Mutating an antibody against a Dictyobacter alpinus cupin

The target is the cupin 2 conserved barrel domain-containing protein from Dictyobacter alpinus, shown here as what may be one domain of it.

Target sequence: MVEELKASDQSEAQLPHYMTLSDALALAQFEDTKPHVQLISEKDDVRVVLFSFKAGQRLRDHHTSHCIIVQSVQGDLVFSTSDCTARLRPGMVLQLDAHVVHGVVAQTDAIMLLMML

Starting antibody, heavy chain (H:) and light chain (L:), each numbered sequentially: VH: EVQLQQSGPELVKPGASVKISCKASGYDLDVLIIHWVKQSHGKSLEWVGYTISNTGKKGYNQKFKSKATLTLDNSSRTAYMELRSLTSEDSAVYYCVRDIFLTPGYPFAYWGQGTTLTVSS VL: DIKMTQSPSSMYASLGERVTITCKASQGIRNRLSWFQQKPGKSPKTLIYRASNLADGVPSRFSGSGSGQDYSLTISSLEYEDMGIYYCLQYDSKPYTFGAGTKLELK

The two are predicted to dock like this:
């Protein structure tokens, strides 16, 4: 069984089938009017999502069916739920239960990972 | 409300090519994962392949790799399937199908209305 | 390719009856299985994903069960609107493959 590697059509990496490797900083792309959102890895119902924000951009309130882990790779963000706000700086790790409605606002240009488990 | 709108029915001659479109509507946050499925009259459904927005990633059922080209235009949120060198065996209803991005492990959640392709001499 | 063997190929059942349709995979598929309903002239509609999770808007009389190679779709009390063709799909390994379908008709 051959697993399809995640790559652009001209830069496919040769990695073992049990492994994927992504450079979040190199993949980051910014848009003027909204955050850029990309799925950078998916395996066995786990999704790793990369968000790239210009300062002031936000993700509207939403939820997922899975527990999520959120981490700032670069820059500062504010993460909010109906009851709570939290600042998310690089190195901080936030875990949220499934089905909890949340939103995010970038305080600076920011690069954020969100992993759906 | 999530919807997939496919282009209309096609009547084409053998040897020609056709490009079927599938436009997704809905929440802008969402990453599009679009699969294509062929349904031949009197036969079970066959998976053709998939595309993912923003990465250019795609994959094919080997049976269709020489027949179909799958693309996705991120800005218009429209997926395309081009079928080439058409024969009567390509006559079928073709569906685009969308995963729920925010619910991993849930492919094939929303189906387009189908595009009927008739290849006739 | 993983072969999905769906049984029965067709059946008749009465309103209120408990109906069970099965799919057997040629290898274990780790519950990566969906069930669809297709009515004449319509697109398939997703009923169940990941073997046992009910899709939004699907009546609770539908349920899915199974593991490994063996999976079932059950309608606890058949309604008139449940007539149609039912398909299973495995999505554990590519190419993804469908069962041949089960036509369900009311007596």
């Amino acid at each position: 069984m051959v697993e399809e590697l995640k790559a652009s059509d001209q830069s496919e990496a040769q990695l073992p089938h049990y492994m994927t490797l992504s450079d979040a900083l190199a993949l980051a792309q910014f848009e003027d009017t909204k955050p850029h959102v990309q799925l950078i890895s998916e395996k066995d119902d786990v999704r790793v999502v990369l968000f790239s924000f210009k300062a002031g951009q936000r993700l509207r309130d939403h939820h997922t069916s899975h527990c999520i882990i959120v981490q700032s790779v670069q820059g500062d963000l504010v993460f909010s739920t109906s009851d709570c706000t939290a600042r998310l700086r690089p190195g901080m790790v936030l875990q949220l239960d499934a089905h909890v409605v949340h939103g995010v606002v970038a305080q600076t240009d920011a690069i954020m990972l969100l992993m759906m488990l | 409300e999530v919807q997939l709108q496919q282009s209309g029915p096609e009547l084409v001659k053998p040897g020609a090519s056709v490009k079927i479109s599938c436009k997704a509507s809905g929440y802008d946050l969402d990453v599009l994962i679009i699969h294509w499925v062929k349904q031949s009259h009197g036969k079970s459904l066959e998976w053709v392949g998939y595309t993912i927005s923003n990465t250019g990633k795609k994959g094919y059922n080997q049976k269709f790799k020489s027949k179909a080209t799958l693309t996705l235009d991120n800005s218009s949120r429209t997926a395309y399937m081009e079928l080439r060198s058409l024969t009567s065996e390509d006559s079928a209803v073709y569906y685009c199908v969308r995963d729920i991005f925010l619910t991993p492990g849930y492919p094939f959640a929303y189906w387009g209305q189908g595009t009927t392709l008739t290849v006739s001499s | 390719d993983i072969k999905m063997t769906q049984s029965p190929s067709s059946m008749y059942a009465s309103l209120g009856e408990r109906v069970t349709i099965t799919c057997k995979a040629s290898q274990g598929i780790r519950n990566r299985l969906s069930w669809f309903q297709q009515k004449p002239g319509k697109s398939p509609k997703t009923l169940i994903y990941r073997a046992s999770n009910l899709a939004d808007g699907v009546p609770s009389r539908f349920s899915g069960s199974g593991s490994g190679q063996d999976y079932s779709l059950t309608i606890s009390s058949l309604e008139y609107e449940d007539m149609g063709i039912y398909y299973c799909l495995q999505y554990d390994s590519k190419p993804y493959t469908f069962g041949a379908g089960t036509k369900l008709e009311l007596k």

Every structure and every binding outcome below is a computer prediction, not a laboratory measurement.

1. Problem: What happens when G becomes R at position H:105, in CDR-H3, and R becomes H at position L:50, in CDR-L2? In the parent sequence, H:G105 only grazes target D45, while L:R50 forms a salt bridge with that same aspartate. Solution: Predicted affinity decreases sharply, and the parent sequence stays. The model cannot settle on a placement for this double mutant, so its new contacts cannot be read. One possible reason is that histidine is shorter than arginine and usually less positively charged, making it a weaker partner for D45. The bulky new arginine at H:105 could equally be at fault.

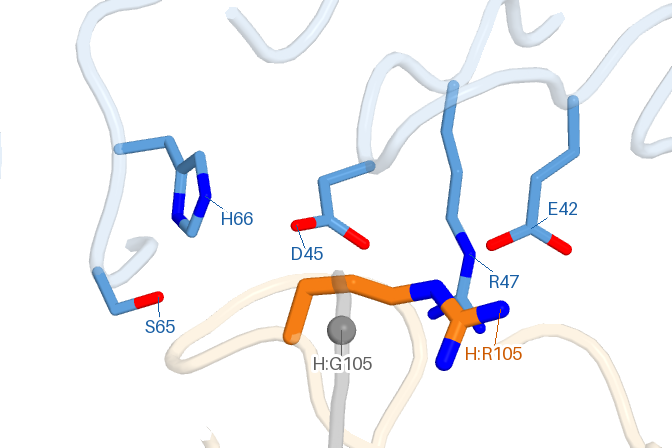
H:G105R beside target D45, R47 and S65, laid onto the parent's pose, with the old side chain in gray, the new one in orange and the target in blue. In every panel, a dashed line is a polar contact in that particular model; the text follows the consensus of the predictions, so the two can differ.

2. Problem: Can two neighbors in CDR-H3 change together, D to E at position H:99 and F to Y at position H:101? H:D99 forms a salt bridge with target R47. H:F101 nestles against target L39, R47, V49 and M116, and its backbone hydrogen-bonds to R47. Solution: The mutant is far less likely to bind, by the model, and is dropped. No dependable arrangement emerges at the site. Glutamate keeps the negative charge and tyrosine keeps the aromatic ring, so losing either feature cannot be the explanation. Both new side chains are larger, which may make them hard to fit, but the pair is not separated.

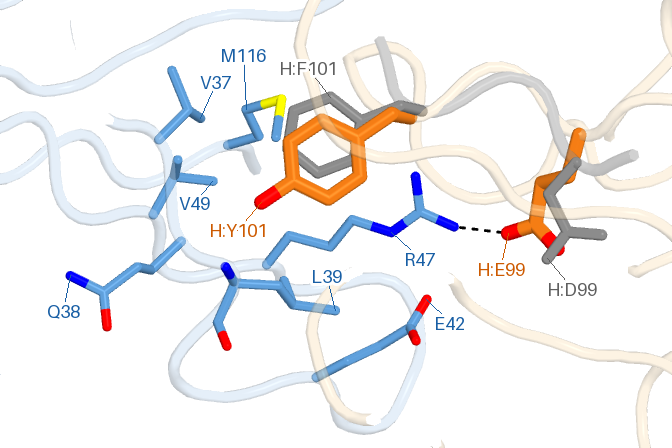
H:D99E and H:F101Y near target L39, R47, V49 and M116.

3. Problem: How does the same loop respond to F to Q at position H:101 and P to A at position H:104? The phenylalanine has the contacts just described, and H:P104 lies against target D45, R47, H66 and M116. Solution: Together the mutations are predicted to be strongly deleterious, so the parent sequence is unchanged. Again the model gives no trustworthy placement. Glutamine is polar and alanine is small, so a loss of nonpolar contact is a reasonable inference, though the two effects cannot be divided.

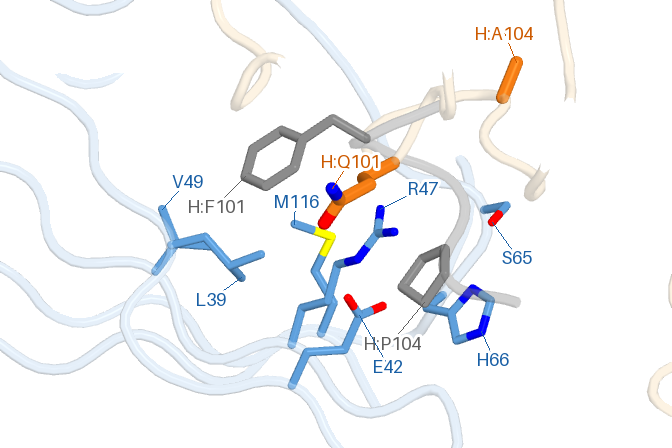
H:F101Q and H:P104A near target L39, R47, V49 and M116, laid onto the parent's pose.

4. Problem: What does L to M at position H:29, in CDR-H1, do? The leucine rests against target F51, L59 and H62. Solution: Predicted binding is improved, and the mutant becomes the parent sequence. H:M29 now meets target P35, L59 and R60. Nearby, the backbone of H:D28 hydrogen-bonds to K34, H:V31 reaches L39, and H:L102 touches H62. Methionine is nonpolar like leucine but longer and more flexible, which may help it follow this surface.

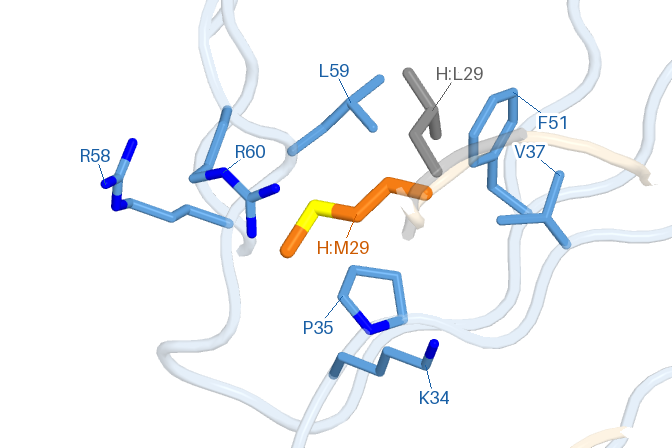
H:L29M near target P35, F51, L59 and R60.

5. Problem: Do N to S at position H:54, in CDR-H2, and I to L at position H:100, in CDR-H3, alter the outcome? The asparagine touches target H36, and its side chain hydrogen-bonds to the backbone of V37. H:I100 contributes a backbone hydrogen bond to R47. Solution: Predicted binding is essentially unchanged, and the parent sequence is kept. H:S54 shifts to Q38 and hydrogen-bonds to the backbone of L39, while H:L100 makes only slight contact with R47. Serine is also polar and can hydrogen-bond, which may explain the tolerance, although two offsetting effects would look the same.

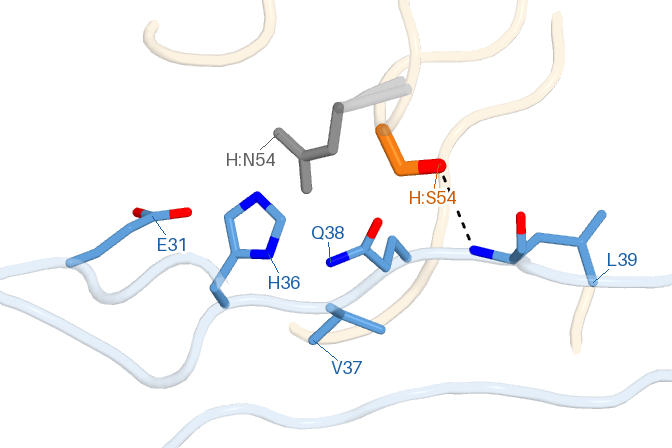
H:N54S near target H36, V37, Q38 and L39.

6. Problem: What if position H:100 alone goes from I to S? The isoleucine's listed contact is its backbone hydrogen bond to target R47, with none from its side chain. Solution: This mutation is predicted to be beneficial and joins the parent sequence. Yet H:S100 has only a faint contact with R47, so the contacts do not explain the gain. At most, they suggest that a nonpolar side chain is not needed here.

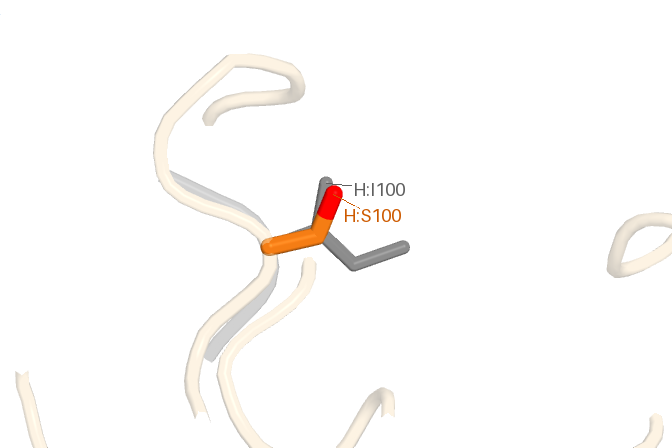
H:I100S, with no target residue close enough to be drawn.

7. Problem: What follows from G to P at position H:56, in CDR-H2, combined with T to D at position H:103, in CDR-H3? H:G56 has no steady target contact, and H:T103 sits against target S65. Solution: The model puts the double mutant ahead, a predicted gain that is carried forward. H:P56 still touches nothing steadily, whereas H:D103 stays against S65 and adds a hydrogen bond to it. An acidic side chain can hydrogen-bond with serine, so the new contact is sensible, but proline's share of the gain is unknown.

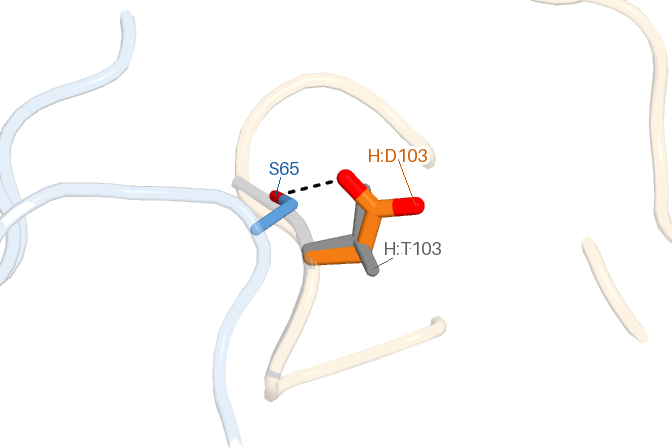
H:T103D beside target S65.

8. Problem: Can P become S at position H:104? The proline contacts target D45, R47, H66 and M116. Solution: Predicted affinity decreases, and the parent sequence remains. H:S104 keeps only a backbone hydrogen bond to H66. H:D103 gains backbone hydrogen bonds to S65 and L:R50 a salt bridge with D45, but the backbone hydrogen bonds of H:F101 to R47 and H:L102 to S65 disappear. Serine is smaller and more polar, so lost nonpolar contact probably contributes.

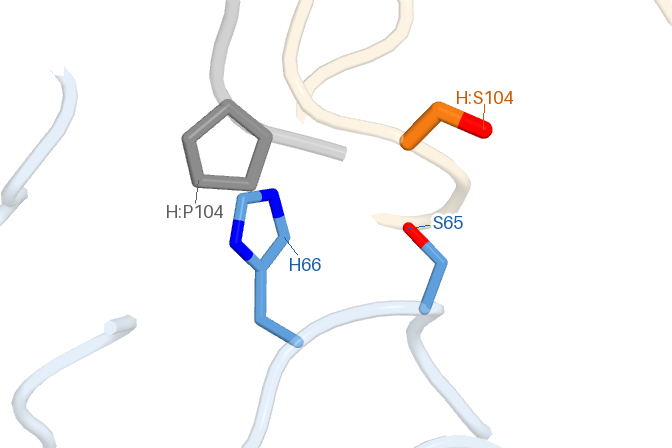
H:P104S near target S65 and H66, with the old binder laid onto the new pose.

9. Problem: What does F to K at position H:101 do by itself? The aromatic ring is surrounded by target L39, R47, V49 and M116. Solution: The result is a large predicted loss, and the mutant is set aside. The model finds no reliable placement. Lysine brings a positive charge to nonpolar surroundings and to the like-charged R47, a likely mismatch.

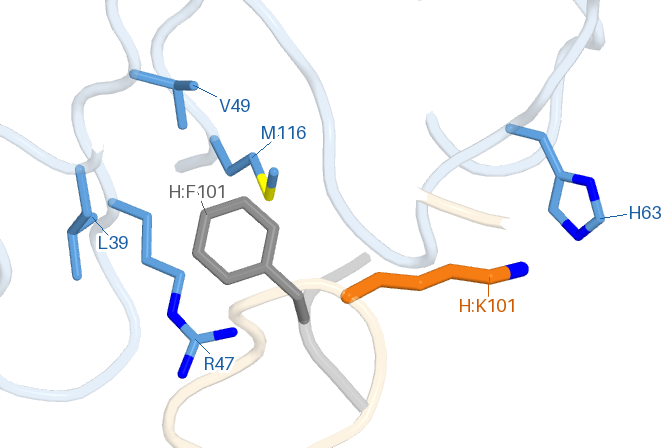
H:F101K near target L39, R47, V49 and M116, laid onto the parent's pose.

10. Problem: How do T to S at position H:55, in CDR-H2, and L to G at position H:102, in CDR-H3, fare together? H:T55 has no steady target contact. H:L102 touches target H62 and T64 and pairs backbone to backbone with S65. Solution: The pair is more likely to bind, by the model, and becomes the parent sequence. H:S55 still makes no steady contact. H:G102 gives up the side-chain contacts but keeps its backbone pairing with S65 and adds another backbone hydrogen bond there. Glycine's small size may ease that approach, though the mutations are not tested apart.

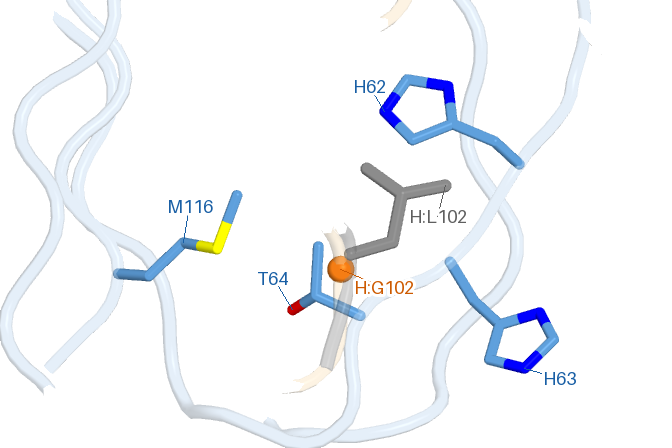
H:L102G near target H62, T64 and M116.

11. Problem: Is the acid at position H:99 needed, or can D become G? H:D99 forms a salt bridge with target R47. Solution: Predicted binding is reduced, and the mutation is not kept. H:G99 has no steady contact, and H:F101 moves onto F51 while leaving L39 and R47. Removing the negative charge opposite R47 is the likeliest cause.

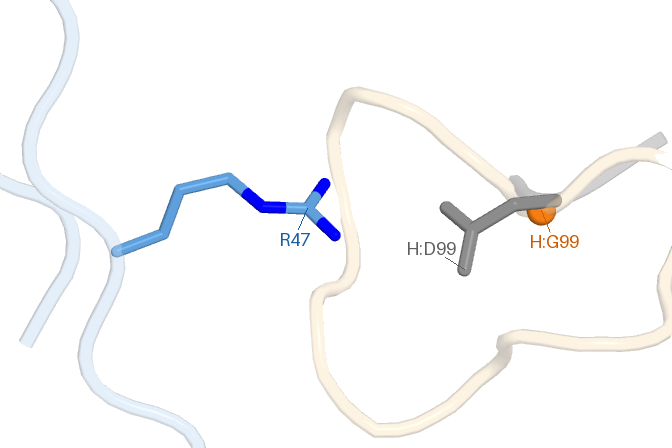
H:D99G beside target R47.

12. Problem: What if N becomes G at position H:54 and P becomes K at position H:104? The asparagine holds target H36 and the backbone of V37, while the proline covers D45, R47, H66 and M116. Solution: Together they are predicted to be severely deleterious, and the parent sequence stands. The mutant has no dependable pose. Glycine has no side chain to hydrogen-bond, and lysine puts a positive charge near R47. Either could hurt, and this trial cannot say which does.

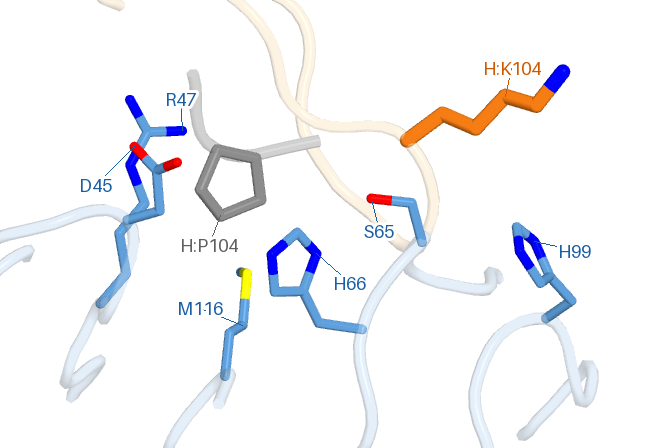
H:P104K near target D45, R47, H66 and M116, laid onto the parent's pose.

13. Problem: Can R become T at position L:32, in CDR-L1? The arginine forms a salt bridge with target D45. Solution: Predicted affinity falls steeply, and the parent sequence is retained. L:T32 makes no steady contact. L:R50 now touches D45, but backbone hydrogen bonds from H:F101 to R47 and H:G102 to S65 are lost, as is the H:D103 bond to S65. Threonine is uncharged and shorter, so it cannot replace the salt bridge.

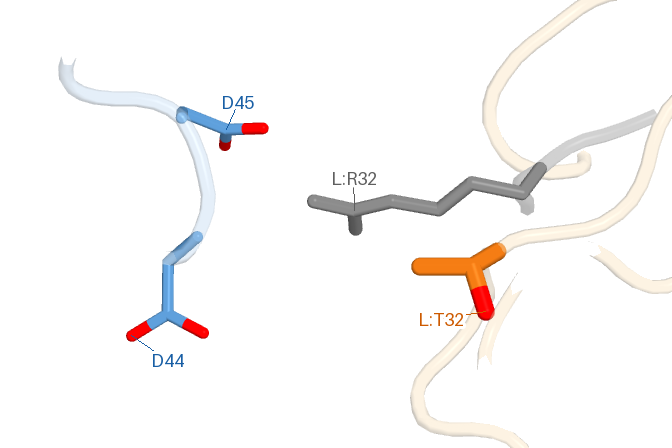
L:R32T near target D44 and D45.

14. Problem: What does a large aromatic do at position H:29, where M becomes W? The methionine contacts target P35, L59 and R60. Solution: The mutant is less likely to bind, by the model, and is not carried forward. H:W29 moves to H62, and the neighboring H:Y27 loses its contacts with H62 and its hydrogen bond to the backbone of R60. Tryptophan's bulk may be crowding the tyrosine.

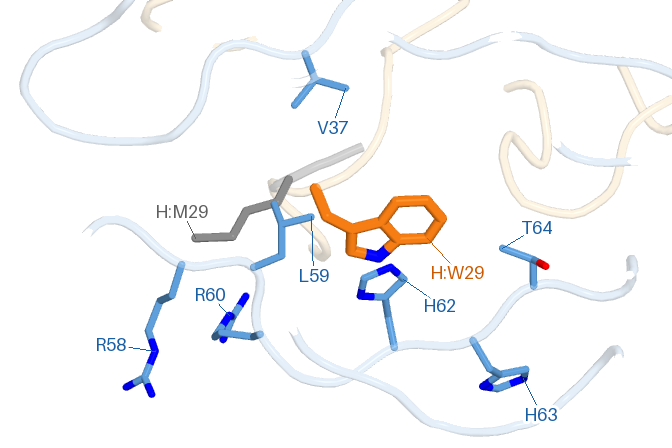
H:M29W near target L59, R60 and H62.

15. Problem: Does more nonpolar bulk suit position H:31, with V changed to F? The valine lies on target V37, Q38 and L39. Solution: A large predicted loss follows, and the parent sequence stays. H:F31 touches the same three residues, and H:D30 even gains a salt bridge with K34. However, H:Y27 loses contacts with R60 and H62, and H:D28 loses its backbone bond to K34. The larger ring may disturb its neighbors rather than its own contacts.

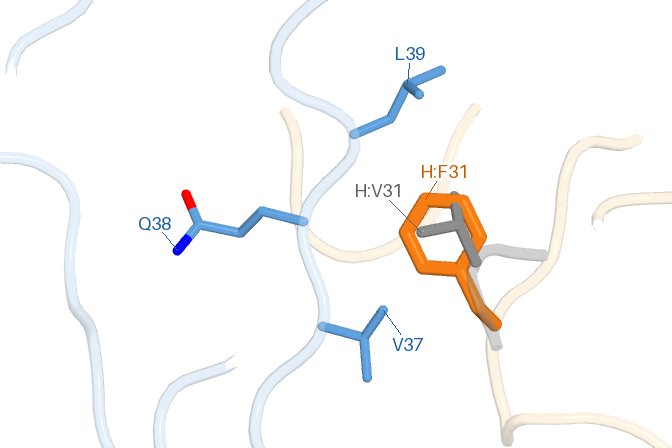
H:V31F near target V37, Q38 and L39.

16. Problem: What happens when two acids go at once, D to V at position H:28 and D to S at position H:99? H:D28 forms a salt bridge with target R60 and a backbone hydrogen bond to K34, and H:D99 pairs with R47. Solution: Predicted binding is reduced, so neither mutation is kept. H:V28 only brushes K34, H:S99 has no steady contact, and H:F101 again leaves L39 and R47. Two negative charges facing basic residues are lost, which plausibly explains the drop without dividing the blame.

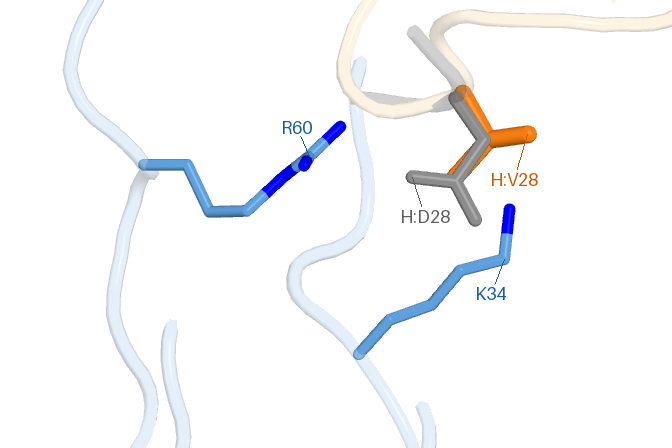
H:D28V near target K34 and R60.

17. Problem: Can a different nonpolar residue serve at position H:104, with P changed to L? The proline still contacts target D45, R47, H66 and M116. Solution: The mutation is predicted to be strongly deleterious, and the parent sequence is unchanged. No reliable placement emerges. Since leucine is nonpolar too, greasiness alone is not enough here; its different size and shape may matter.

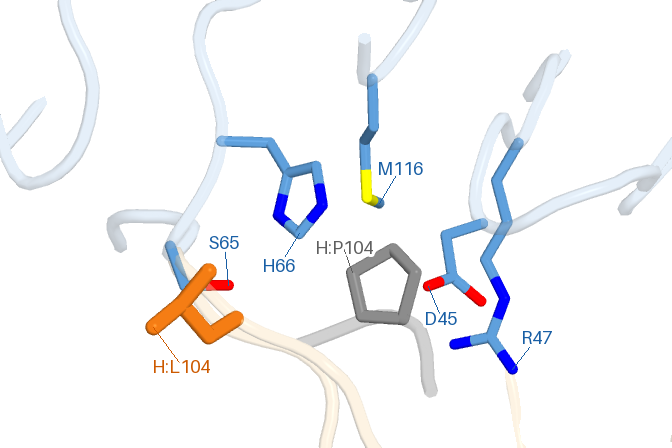
H:P104L near target D45, R47, H66 and M116, laid onto the parent's pose.

The best design overall is the parent sequence left after the last trial, with a large predicted gain over the starting antibody. It carries L29M, T55S, G56P, I100S, L102G and T103D, all in the heavy chain.

Final antibody: VH: EVQLQQSGPELVKPGASVKISCKASGYDMDVLIIHWVKQSHGKSLEWVGYTISNSPKKGYNQKFKSKATLTLDNSSRTAYMELRSLTSEDSAVYYCVRDSFGDPGYPFAYWGQGTTLTVSS VL: DIKMTQSPSSMYASLGERVTITCKASQGIRNRLSWFQQKPGKSPKTLIYRASNLADGVPSRFSGSGSGQDYSLTISSLEYEDMGIYYCLQYDSKPYTFGAGTKLELK

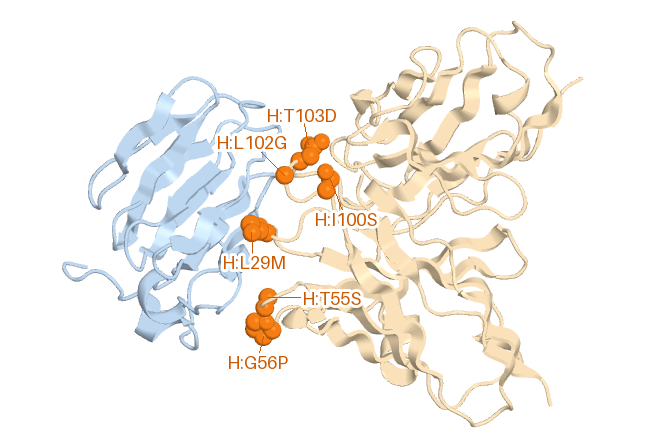
The whole final complex, with the target in pale blue, the binder in pale orange and the side chains that differ from the start as orange spheres.

What does this target want from a binder? The predictions favor a CDR-H3 centered on H:F101, an aromatic among L39, R47, V49 and M116. Lysine fails there alone, and glutamine and tyrosine fail in combinations. Beside it, an aspartate at H:99 suits R47; glycine costs predicted binding, and glutamate fared badly only alongside another change. Proline is favored at H:104, since serine and leucine both lose on their own.

Next to S65, glycine at H:102 and aspartate at H:103 belong to improved pairs, so their individual value remains unproven. Serine at H:100 is favored on its own, for reasons the contacts leave open.

In CDR-H1, the predictions favor a flexible, nonpolar methionine at H:29 and a compact valine at H:31, with larger aromatics avoided at both. An acid at H:28 matches the basic K34 and R60, though its loss was tested only alongside that of H:D99. At H:54, a polar side chain that can hydrogen-bond looks suitable, with serine seemingly tolerated.

On the light chain, arginine at L:32 answers the acidic D45, and its loss is costly. L:R30 pairs with D44 in the same way but was never varied. In short, the predictions favor matching the target's charges with opposite ones, keeping the nonpolar center filled, and avoiding extra bulk where the fit is already close.